Researcher: What surface of the target does this binder cover?

Modeller: A mostly helical face of an FHA domain-containing protein from a Cytophagales bacterium. It has an aromatic and hydrophobic patch at one end, a leucine and isoleucine patch at the other, and acidic side chains between them.

Researcher: The target sequence, possibly one domain of the protein, is: MYHDLYQETSRQMKNHAWEEVEIALPDGTLEEKKDWRLYWNRGWSRFHLDRQEEALADMLGALKHTQESKDRATCLTFAGIVGLALGRYEASVNYFMQSLSLEDRAMTRKHLALAYQEQGATEAAERIHQAGLKKYPKDRERLAAYGDFLLDQGRIEEALEIQGQLKGKS

The starting design, a 66-residue minibinder, is: DDDDDDDDNKKIVREEFKKIARQKQATRRRYRRARRRGDGSGFNLLTFLALMKKFQKIALAALQLL

A model of the two together, with the target as the first chain:
């Protein structure tokens, strides 16, 4: 017996039962419930099943049912991530930028920078990291992501300086 | 007197970072090749991101020497 379909499908996802989530969430159920979280659960499960186009459609379907800016930002970020897997870099950048305009999250900046990197736009990727750290200079996630970017670029000394701020010596 | 130990540890961490950077670049090239061939290779974005996170953890662990 399921009492809360969101809780049931979230539990299935935690157990990596991706196909069970999809079976539990047919189109008719999502259209009836109009709950963005159910679209998101199915979309993310489909992404793990390598059904990338269907995953993107579900993330955009989730977005249509959000009311709060924080929820819209979540759906936009994950639409961007799925778009990266599809190689749709321009669309992904647009989703990430919309998400950042609503909520400035370290995870979103990390994936936006990755999108730029995969297009060869290394300077744009760096500016994304730097802008996040200008706003939140001591944010550990942003420091880690920027250091990781510098390491990707072979900028060892700069990576050491940035990631050295994460050392637990305090 | 602690300067000598610190310099040795910095050299060790620097060399580990160089090794990780090479591994990350090789992994990125592998991902780009797999993506160009399409799915079915088994090396998708989720696998790529997991490997990059692993390398990041190794780099942060190496900083414990400093």
């Amino acid at each position: 017996m399921y009492h809360d379909l969101y809780q049931e499908t979230s539990r299935q996802m935690k157990n990596h039962a991706w196909e069970e989530v999809e079976i539990a969430l047919p189109d008719g159920t999502l259209e009836e419930k109009k709950d963005w979280r159910l679209y998101w659960n199915r979309g993310w499960s489909r992404f793990h099943l390598d059904r990338q186009e269907e995953a993107l459609a579900d993330m955009l379907g989730a977005l249509k049912h959000t009311q709060e800016s924080k929820d819209r930002a979540t759906c936009l970020t994950f639409a961007g991530i799925v778009g990266l897997a599809l190689g749709r870099y321009e669309a992904s950048v647009n989703y990430f930028m919309q998400s950042l305009s609503l909520e400035d999250r370290a995870m979103t900046r990390k994936h936006l920078a990755l999108a730029y990197q995969e297009q060869g736009a290394t300077e744009a990727a760096e500016r994304i990291h730097q802008a996040g750290l200008k706003k939140y200079p001591k944010d550990r996630e942003r420091l880690a992501a920027y250091g990781d970017f510098l390491l990707d670029q072979g900028r060892i000394e700069e990576a050491l300086e940035i990631q050295g701020q994460l050392k637990g010596k305090s | 007197d602690d300067d000598d130990d610190d310099d040795d540890n910095k050299k060790i961490v620097r060399e580990e970072f160089k090794k990780i950077a090479r591994q990350k670049q090789a992994t990125r090239r592998r991902y780009r090749r797999a993506r160009r061939r399409g799915d079915g290779s088994g090396f998708n974005l989720l696998t790529f991101l997991a490997l990059m996170k692993k390398f990041q953890k190794i780099a942060l662990a190496a900083l414990q020497l400093l």

Modeller: Every structure and outcome here is computed, not measured. The binder lays two helices on the target. Each trial makes swaps in the binder and is compared with the parent, the best design so far.

Researcher: Binder L45 rests on target I81, L84 and A85, Q56 hydrogen-bonds to the target's A144 backbone and touches D148, and L66 meets target K167. With L45V/Q56M/L66F, does the binder hold on any differently?

Modeller: Yes, it is predicted to lose much of its hold, and no reliable pose emerges. Shrinking residue 45 or removing the polar group at 56 may contribute, but the swaps can't be separated. The parent stays.

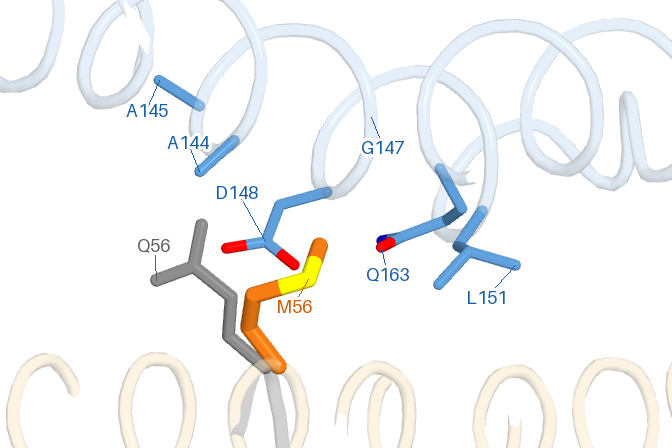
Q56M near target A144, D148 and Q163, with the old side chain gray, the new one orange and target residues blue. Throughout, dashed lines are the polar contacts of just the one model drawn; the text goes by what most predictions agree on, which may be fewer bonds.

Researcher: Binder I20, F48 and L66 touch target L151, L114 and K167 respectively, while loop residue D39 has no steady partner. Would I20F/D39K/F48E/L66E hurt how the binder sticks?

Modeller: Yes, it's predicted to hurt badly. The pose is too uncertain to read, though putting charges at two hydrophobic contacts is a plausible cost.

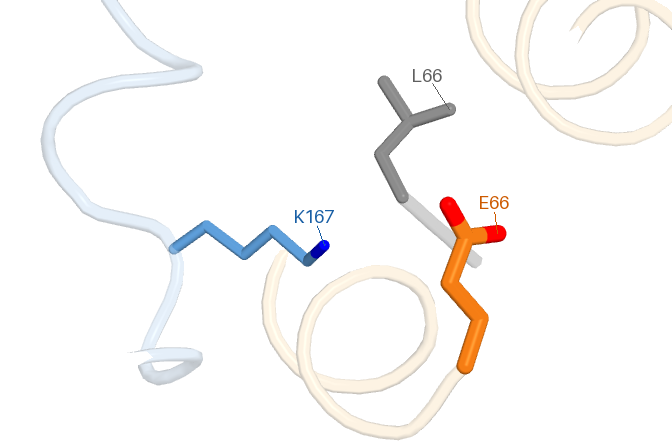
L66E, laid onto the parent's pose, beside target K167.

Researcher: In the first helix, F17 covers target L151, I156, A159 and L160, A21 touches target L151, and K10 has no steady contact. Will K10R/F17L/A21S let the binder engage more strongly?

Modeller: Yes, more strongly in the prediction, and this becomes the parent. L17 keeps those partners except A159, S21 hydrogen-bonds to the target's L151 backbone, and R10 grazes target L160. The added bond may help, but no swap is isolated.

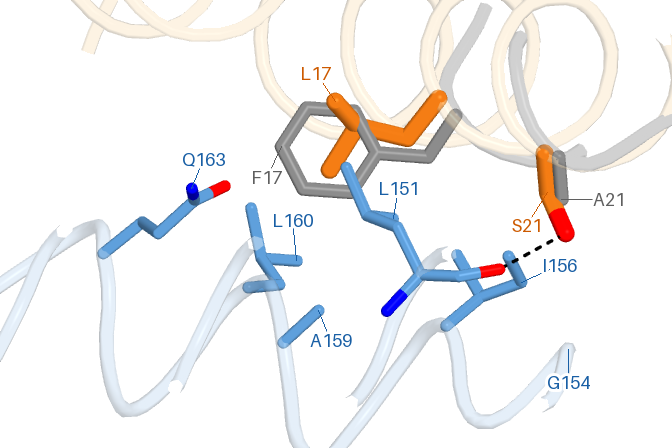
F17L/A21S among target L151, I156, A159 and L160.

Researcher: Binder L17 sits on that patch, R28 pairs with target E118 and D152, R35 meets target Y89 and E118, and N44 brushes target D50. Say we engineer in L17P/R28M/R35L/N44A. Gain, loss or no real change?

Modeller: A large predicted loss, with no dependable pose. Proline may break the first helix, and the arginines' salt bridges are removed too.

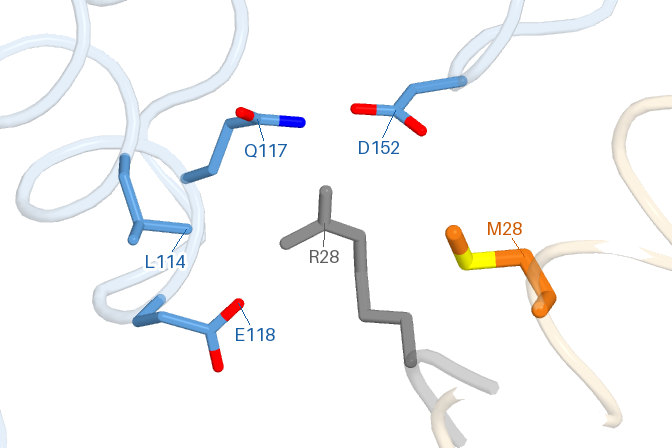
R28M, laid onto the parent's pose, near target E118 and D152.

Researcher: Binder Y31 grazes target L84 and E118, R32 bonds to target E118 and the Q117 backbone, and M52 just reaches target D152. Does Y31L/R32L/M52R change the hold?

Modeller: Yes, the modelled hold is far weaker. R52 forms salt bridges with target D148 and D152, but L32 loses both bonds and L31 has no steady contact. The new bridges apparently can't repay the losses.

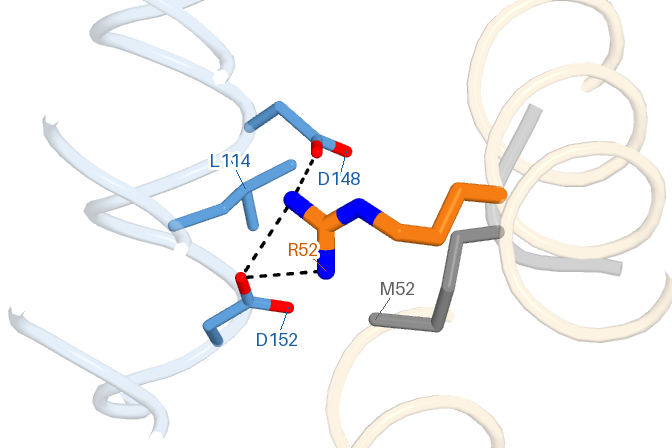
M52R beside target L114, D148 and D152.

Researcher: Q25, in the first helix, hydrogen-bonds to the target's D152 backbone. Would Q25Y hurt?

Modeller: No, the prediction shows no real effect, so the parent stays. Y25 finds no lasting partner, which suggests that this hydrogen bond is dispensable.

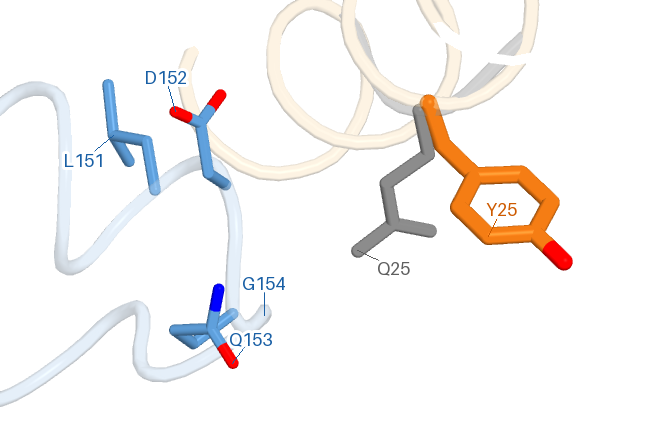
Q25Y near target L151, D152, Q153 and G154.

Researcher: Binder L17 lies against target L151, I156 and L160, L45 against target L84 and A85, and L60 against target Q163, while L65 is free. Will L17W/L45Y/L60F/L65I strengthen engagement?

Modeller: No, it is expected to be much weaker. The aromatic rings find additional partners, but the pose shifts and binder R14 loses its salt bridge to target E157. Their combined bulk may push the helices out of place.

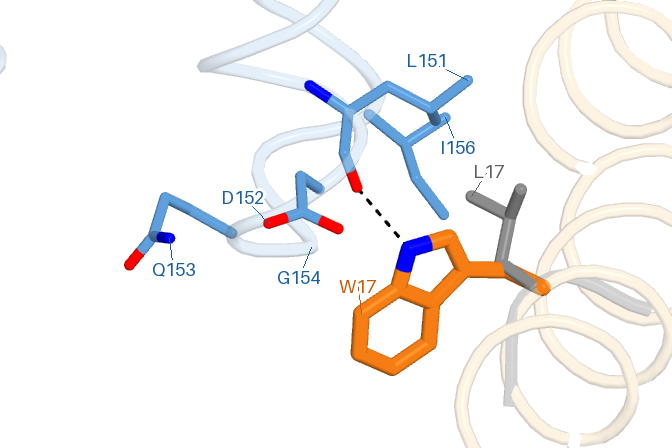
L17W near target L151, G154 and I156, with the parent laid onto the new pose.

Researcher: Binder Q25 bonds to target D152, Y31 skims target L84 and E118, L66 leans on target K167, and I20 now lacks a steady contact. Say we make I20A/Q25N/Y31K/L66W. Gain, loss or neither?

Modeller: A large computed loss. The binder can't be placed with confidence, so contacts don't tell us which swap is responsible.

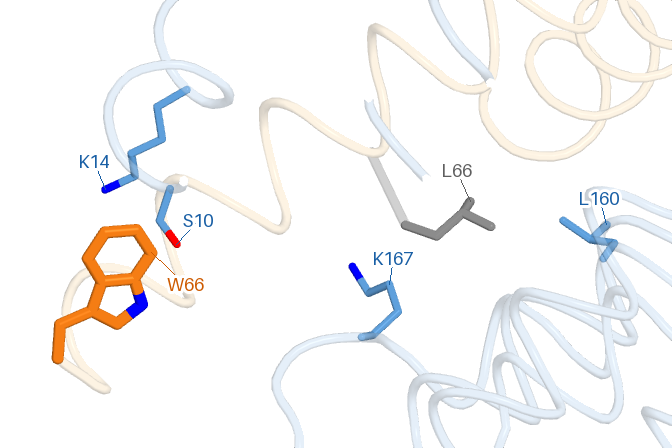
L66W, laid onto the parent's pose, near target L160 and K167.

Researcher: Binder R32 holds target Q117 and E118, L49 brushes target H111 and L114, L63 touches target Q163, and L65 is free. Does the binder hold differently with R32N/L49Y/L63P/L65F?

Modeller: Yes, its predicted hold drops sharply. Y49 settles against target H111 and L114, but binder residues 28 and 32 both lose their bridges to target E118. That loss, or proline straining the second helix, could explain it.

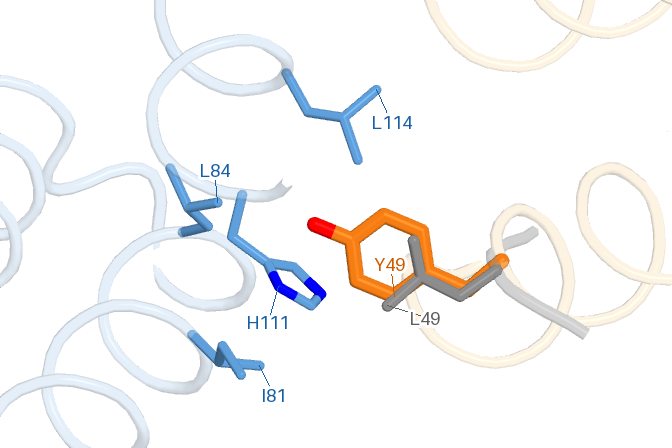
L49Y among target I81, L84, H111 and L114.

Researcher: L46, in the second helix, nestles against target W44, F47 and H48. Would L46Q hurt how it sticks?

Modeller: Yes, it's predicted to hurt a great deal. Q46 hydrogen-bonds to target H48 but loses W44. This aromatic patch seems to want a hydrophobic partner, and one hydrogen bond may not repay stripping water from an amide.

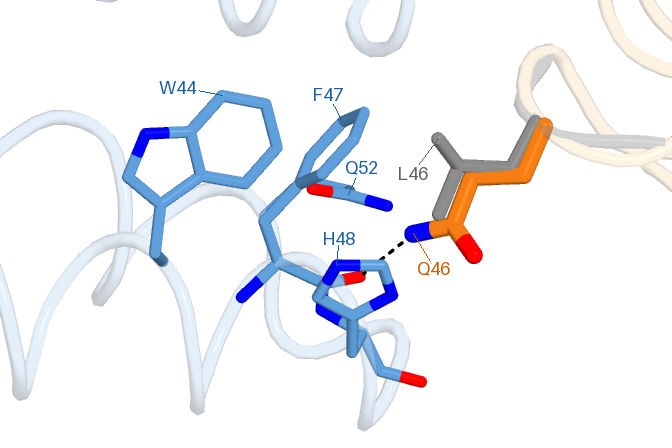
L46Q against target W44, F47 and H48.

Researcher: Further along that helix, Q56 bonds to the target's A144 backbone and touches D148. Will Q56R let the binder engage more strongly?

Modeller: Yes, it is predicted to, and R56 is carried forward. It forms salt bridges with target E141 and D148, although binder K24 gives up its bridge to D148. Reaching two acids probably outweighs sitting near the target's positive K110.

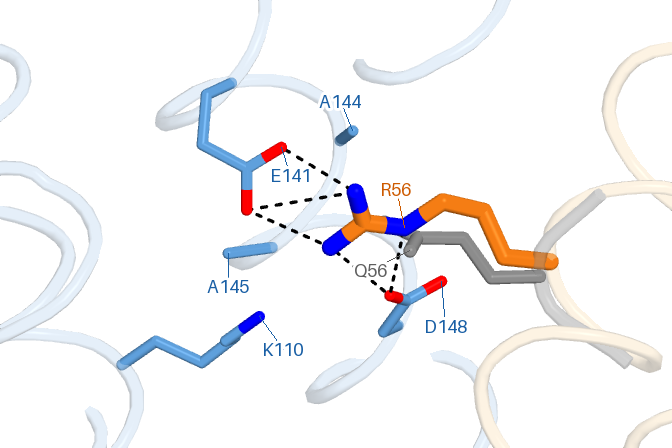
Q56R among target K110, E141, A144 and D148.

Researcher: Y31, in the first helix, makes only light contact with target L84 and E118. Say we introduce Y31K alone. Gain, loss or no real change?

Modeller: A large predicted loss, leaving no trustworthy pose. Such light contacts don't explain it. Perhaps the ring supports the binder's own structure, which would also fit the earlier losses involving leucine or lysine here.

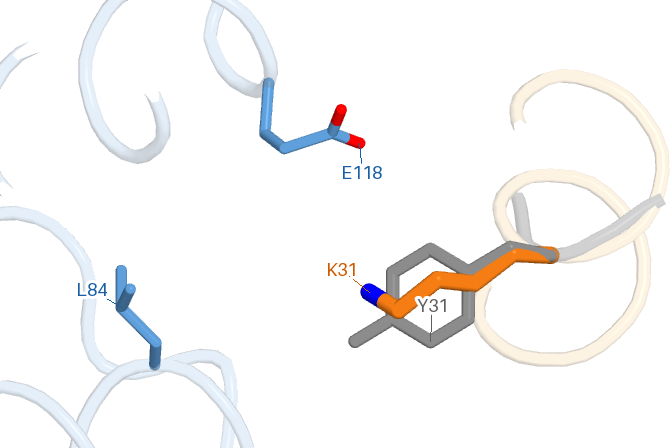
Y31K, laid onto the parent's pose, near target L84 and E118.

Researcher: Binder R56 bridges target E141 and D148 and rests on A144. With R56M, is the hold any different?

Modeller: Yes, the computed hold weakens, so arginine stays. M56 still touches target A144 and D148 and adds Q163, but cannot form salt bridges. Since arginine beats both glutamine and methionine, charge probably matters here.

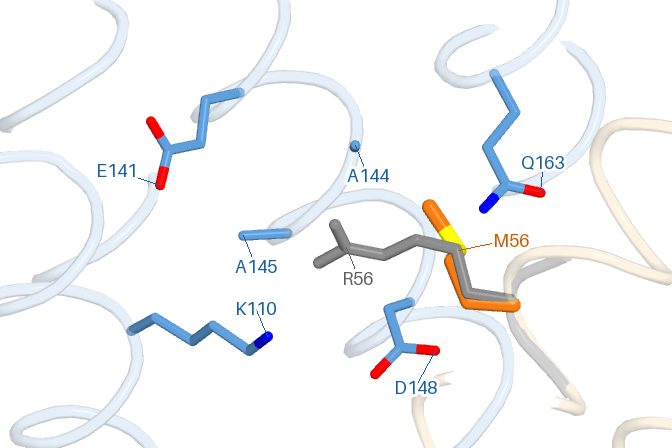
R56M near target E141, A144, D148 and Q163.

Researcher: L45, early in the second helix, sits on target L84 and A85. Would L45F hurt?

Modeller: No, little effect is expected, and the parent keeps leucine. F45 retains both partners and reaches target L114. There seems to be room for a ring, without a clear reward.

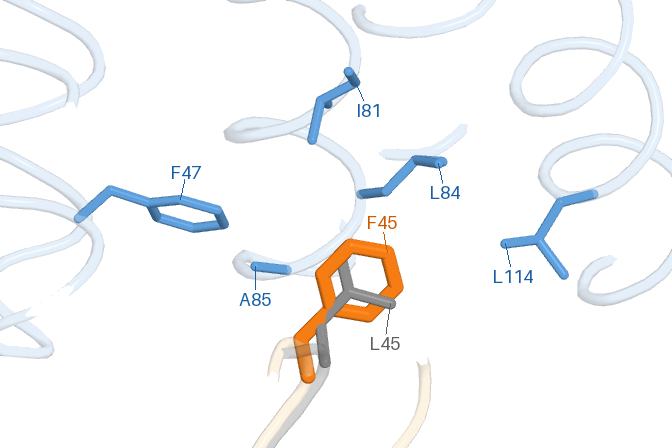
L45F beside target L84, A85 and L114.

Researcher: K18, in the first helix, lies against target I156. Will K18M make engagement stronger?

Modeller: No, it is modelled as about equally strong, and isn't kept. M18 touches the same residue, so lysine's hydrocarbon stem probably already does the job.

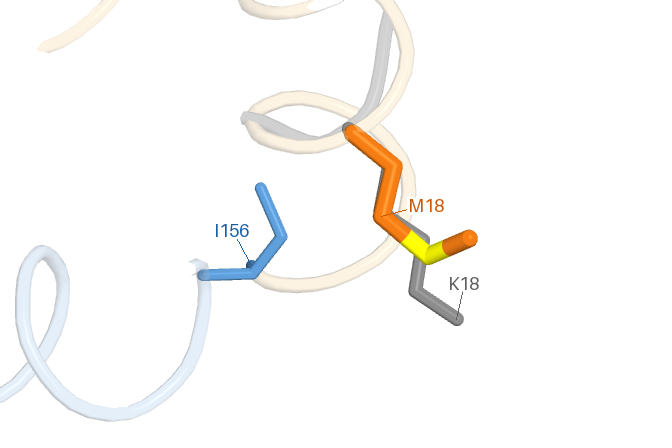
K18M beside target I156.

Researcher: Binder L17 covers target L151, I156 and L160, K18 shares I156, and R35 bonds to target Y89. Say we build in L17M/K18Q/R35F. Gain, loss or neither?

Modeller: No real change in predicted binding, so the parent stands. M17 keeps target L151 and L160, Q18 keeps I156, and F35 moves to target L86 and G87. These positions look tolerant, though opposing effects could cancel.

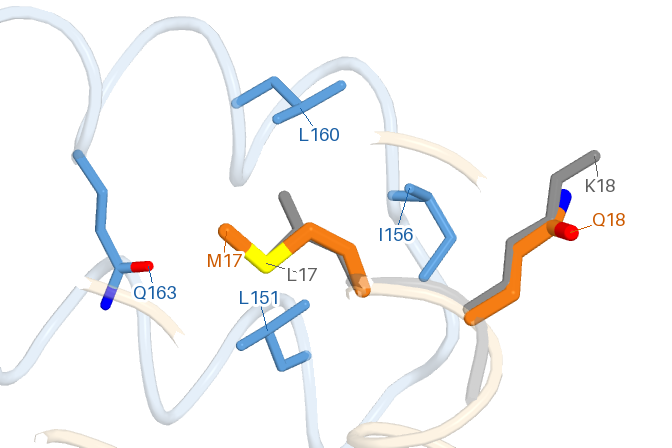
L17M/K18Q near target L151, I156, L160 and Q163.

Researcher: Binder Y31 grazes target L84 and E118, L45 meets target L84 and A85, L63 meets target Q163, and loop residue S41 is free. Does Y31Q/S41K/L45F/L63A alter the hold?

Modeller: Yes, it is predicted to be far weaker. F45 and A63 keep those partners, but Q31 has none, and binder R56 loses target E141. Replacing Y31 is again a suspect, though not isolated here.

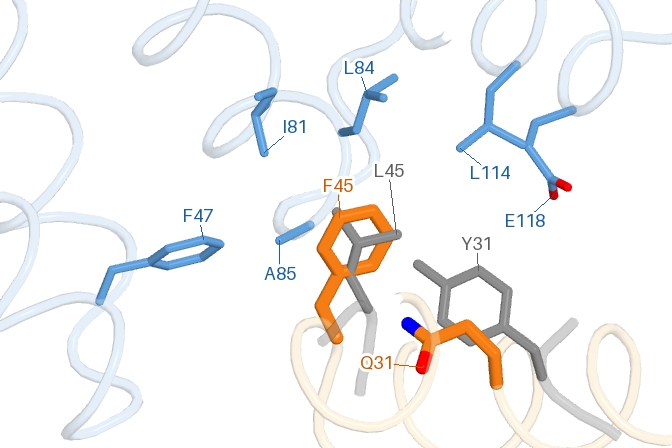
L45F/Y31Q near target L84, A85, L114 and E118.

Researcher: Binder R28 pairs with target E118 and D152, L45 and L63 have the contacts just described, and K53 has no steady partner. Would R28M/L45F/K53G/L63A hurt?

Modeller: No, it's actually predicted to help, and all four are kept. M28 trades its salt bridges for packing against target D152, F45 adds target L114, A63 keeps Q163, and G53 stays free. Binder R14, L17 and S21 also gain packing, so the first helix may seat better. L45F alone is neutral, and no single swap can take the credit.

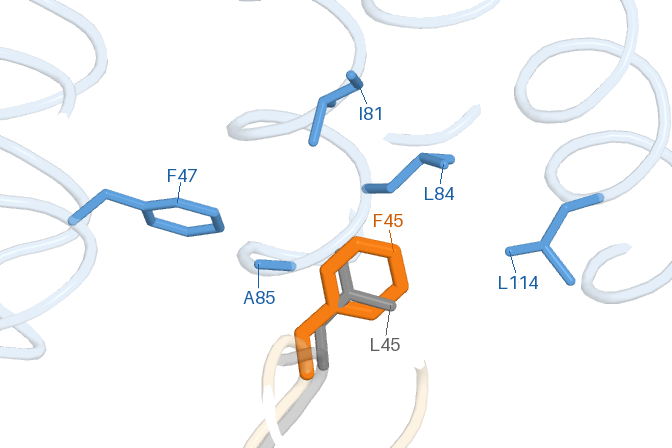
L45F among target F47, I81, L84, A85 and L114.

Researcher: Which design comes out best overall?

Modeller: That one, carrying K10R/F17L/A21S/R28M/L45F/K53G/Q56R/L63A. It is predicted to bind far better than the start, with a confidently modelled interface. Its sequence is: DDDDDDDDNRKIVREELKKISRQKQATMRRYRRARRRGDGSGFNFLTFLALMGKFRKIALAAAQLL

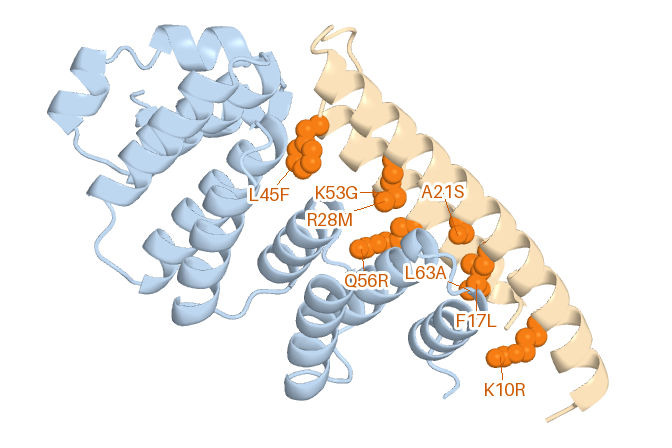
The final complex, with the target pale blue, the binder pale orange and side chains that differ from the start as orange spheres.

Researcher: So what does this target want from a binder?

Modeller: Most clearly, the predictions favor hydrophobic leucine at binder position 46 against target W44, F47 and H48, arginine at 56 for target E141 and D148, and tyrosine at 31 despite its light contact. Position 45 takes leucine or phenylalanine over target L84 and A85.

On the weaker evidence of combined swaps, they favor leucine or methionine at 17 on target L151 and L160, a small hydrogen-bond donor at 21 for the L151 backbone, and arginine at 32 facing target E118. Binder positions 18, 25 and perhaps 35 allow more freedom.

They argue against making 46 polar, removing the charge at 56 or replacing Y31, and, less directly, against prolines in the helices or several bulky rings added at once.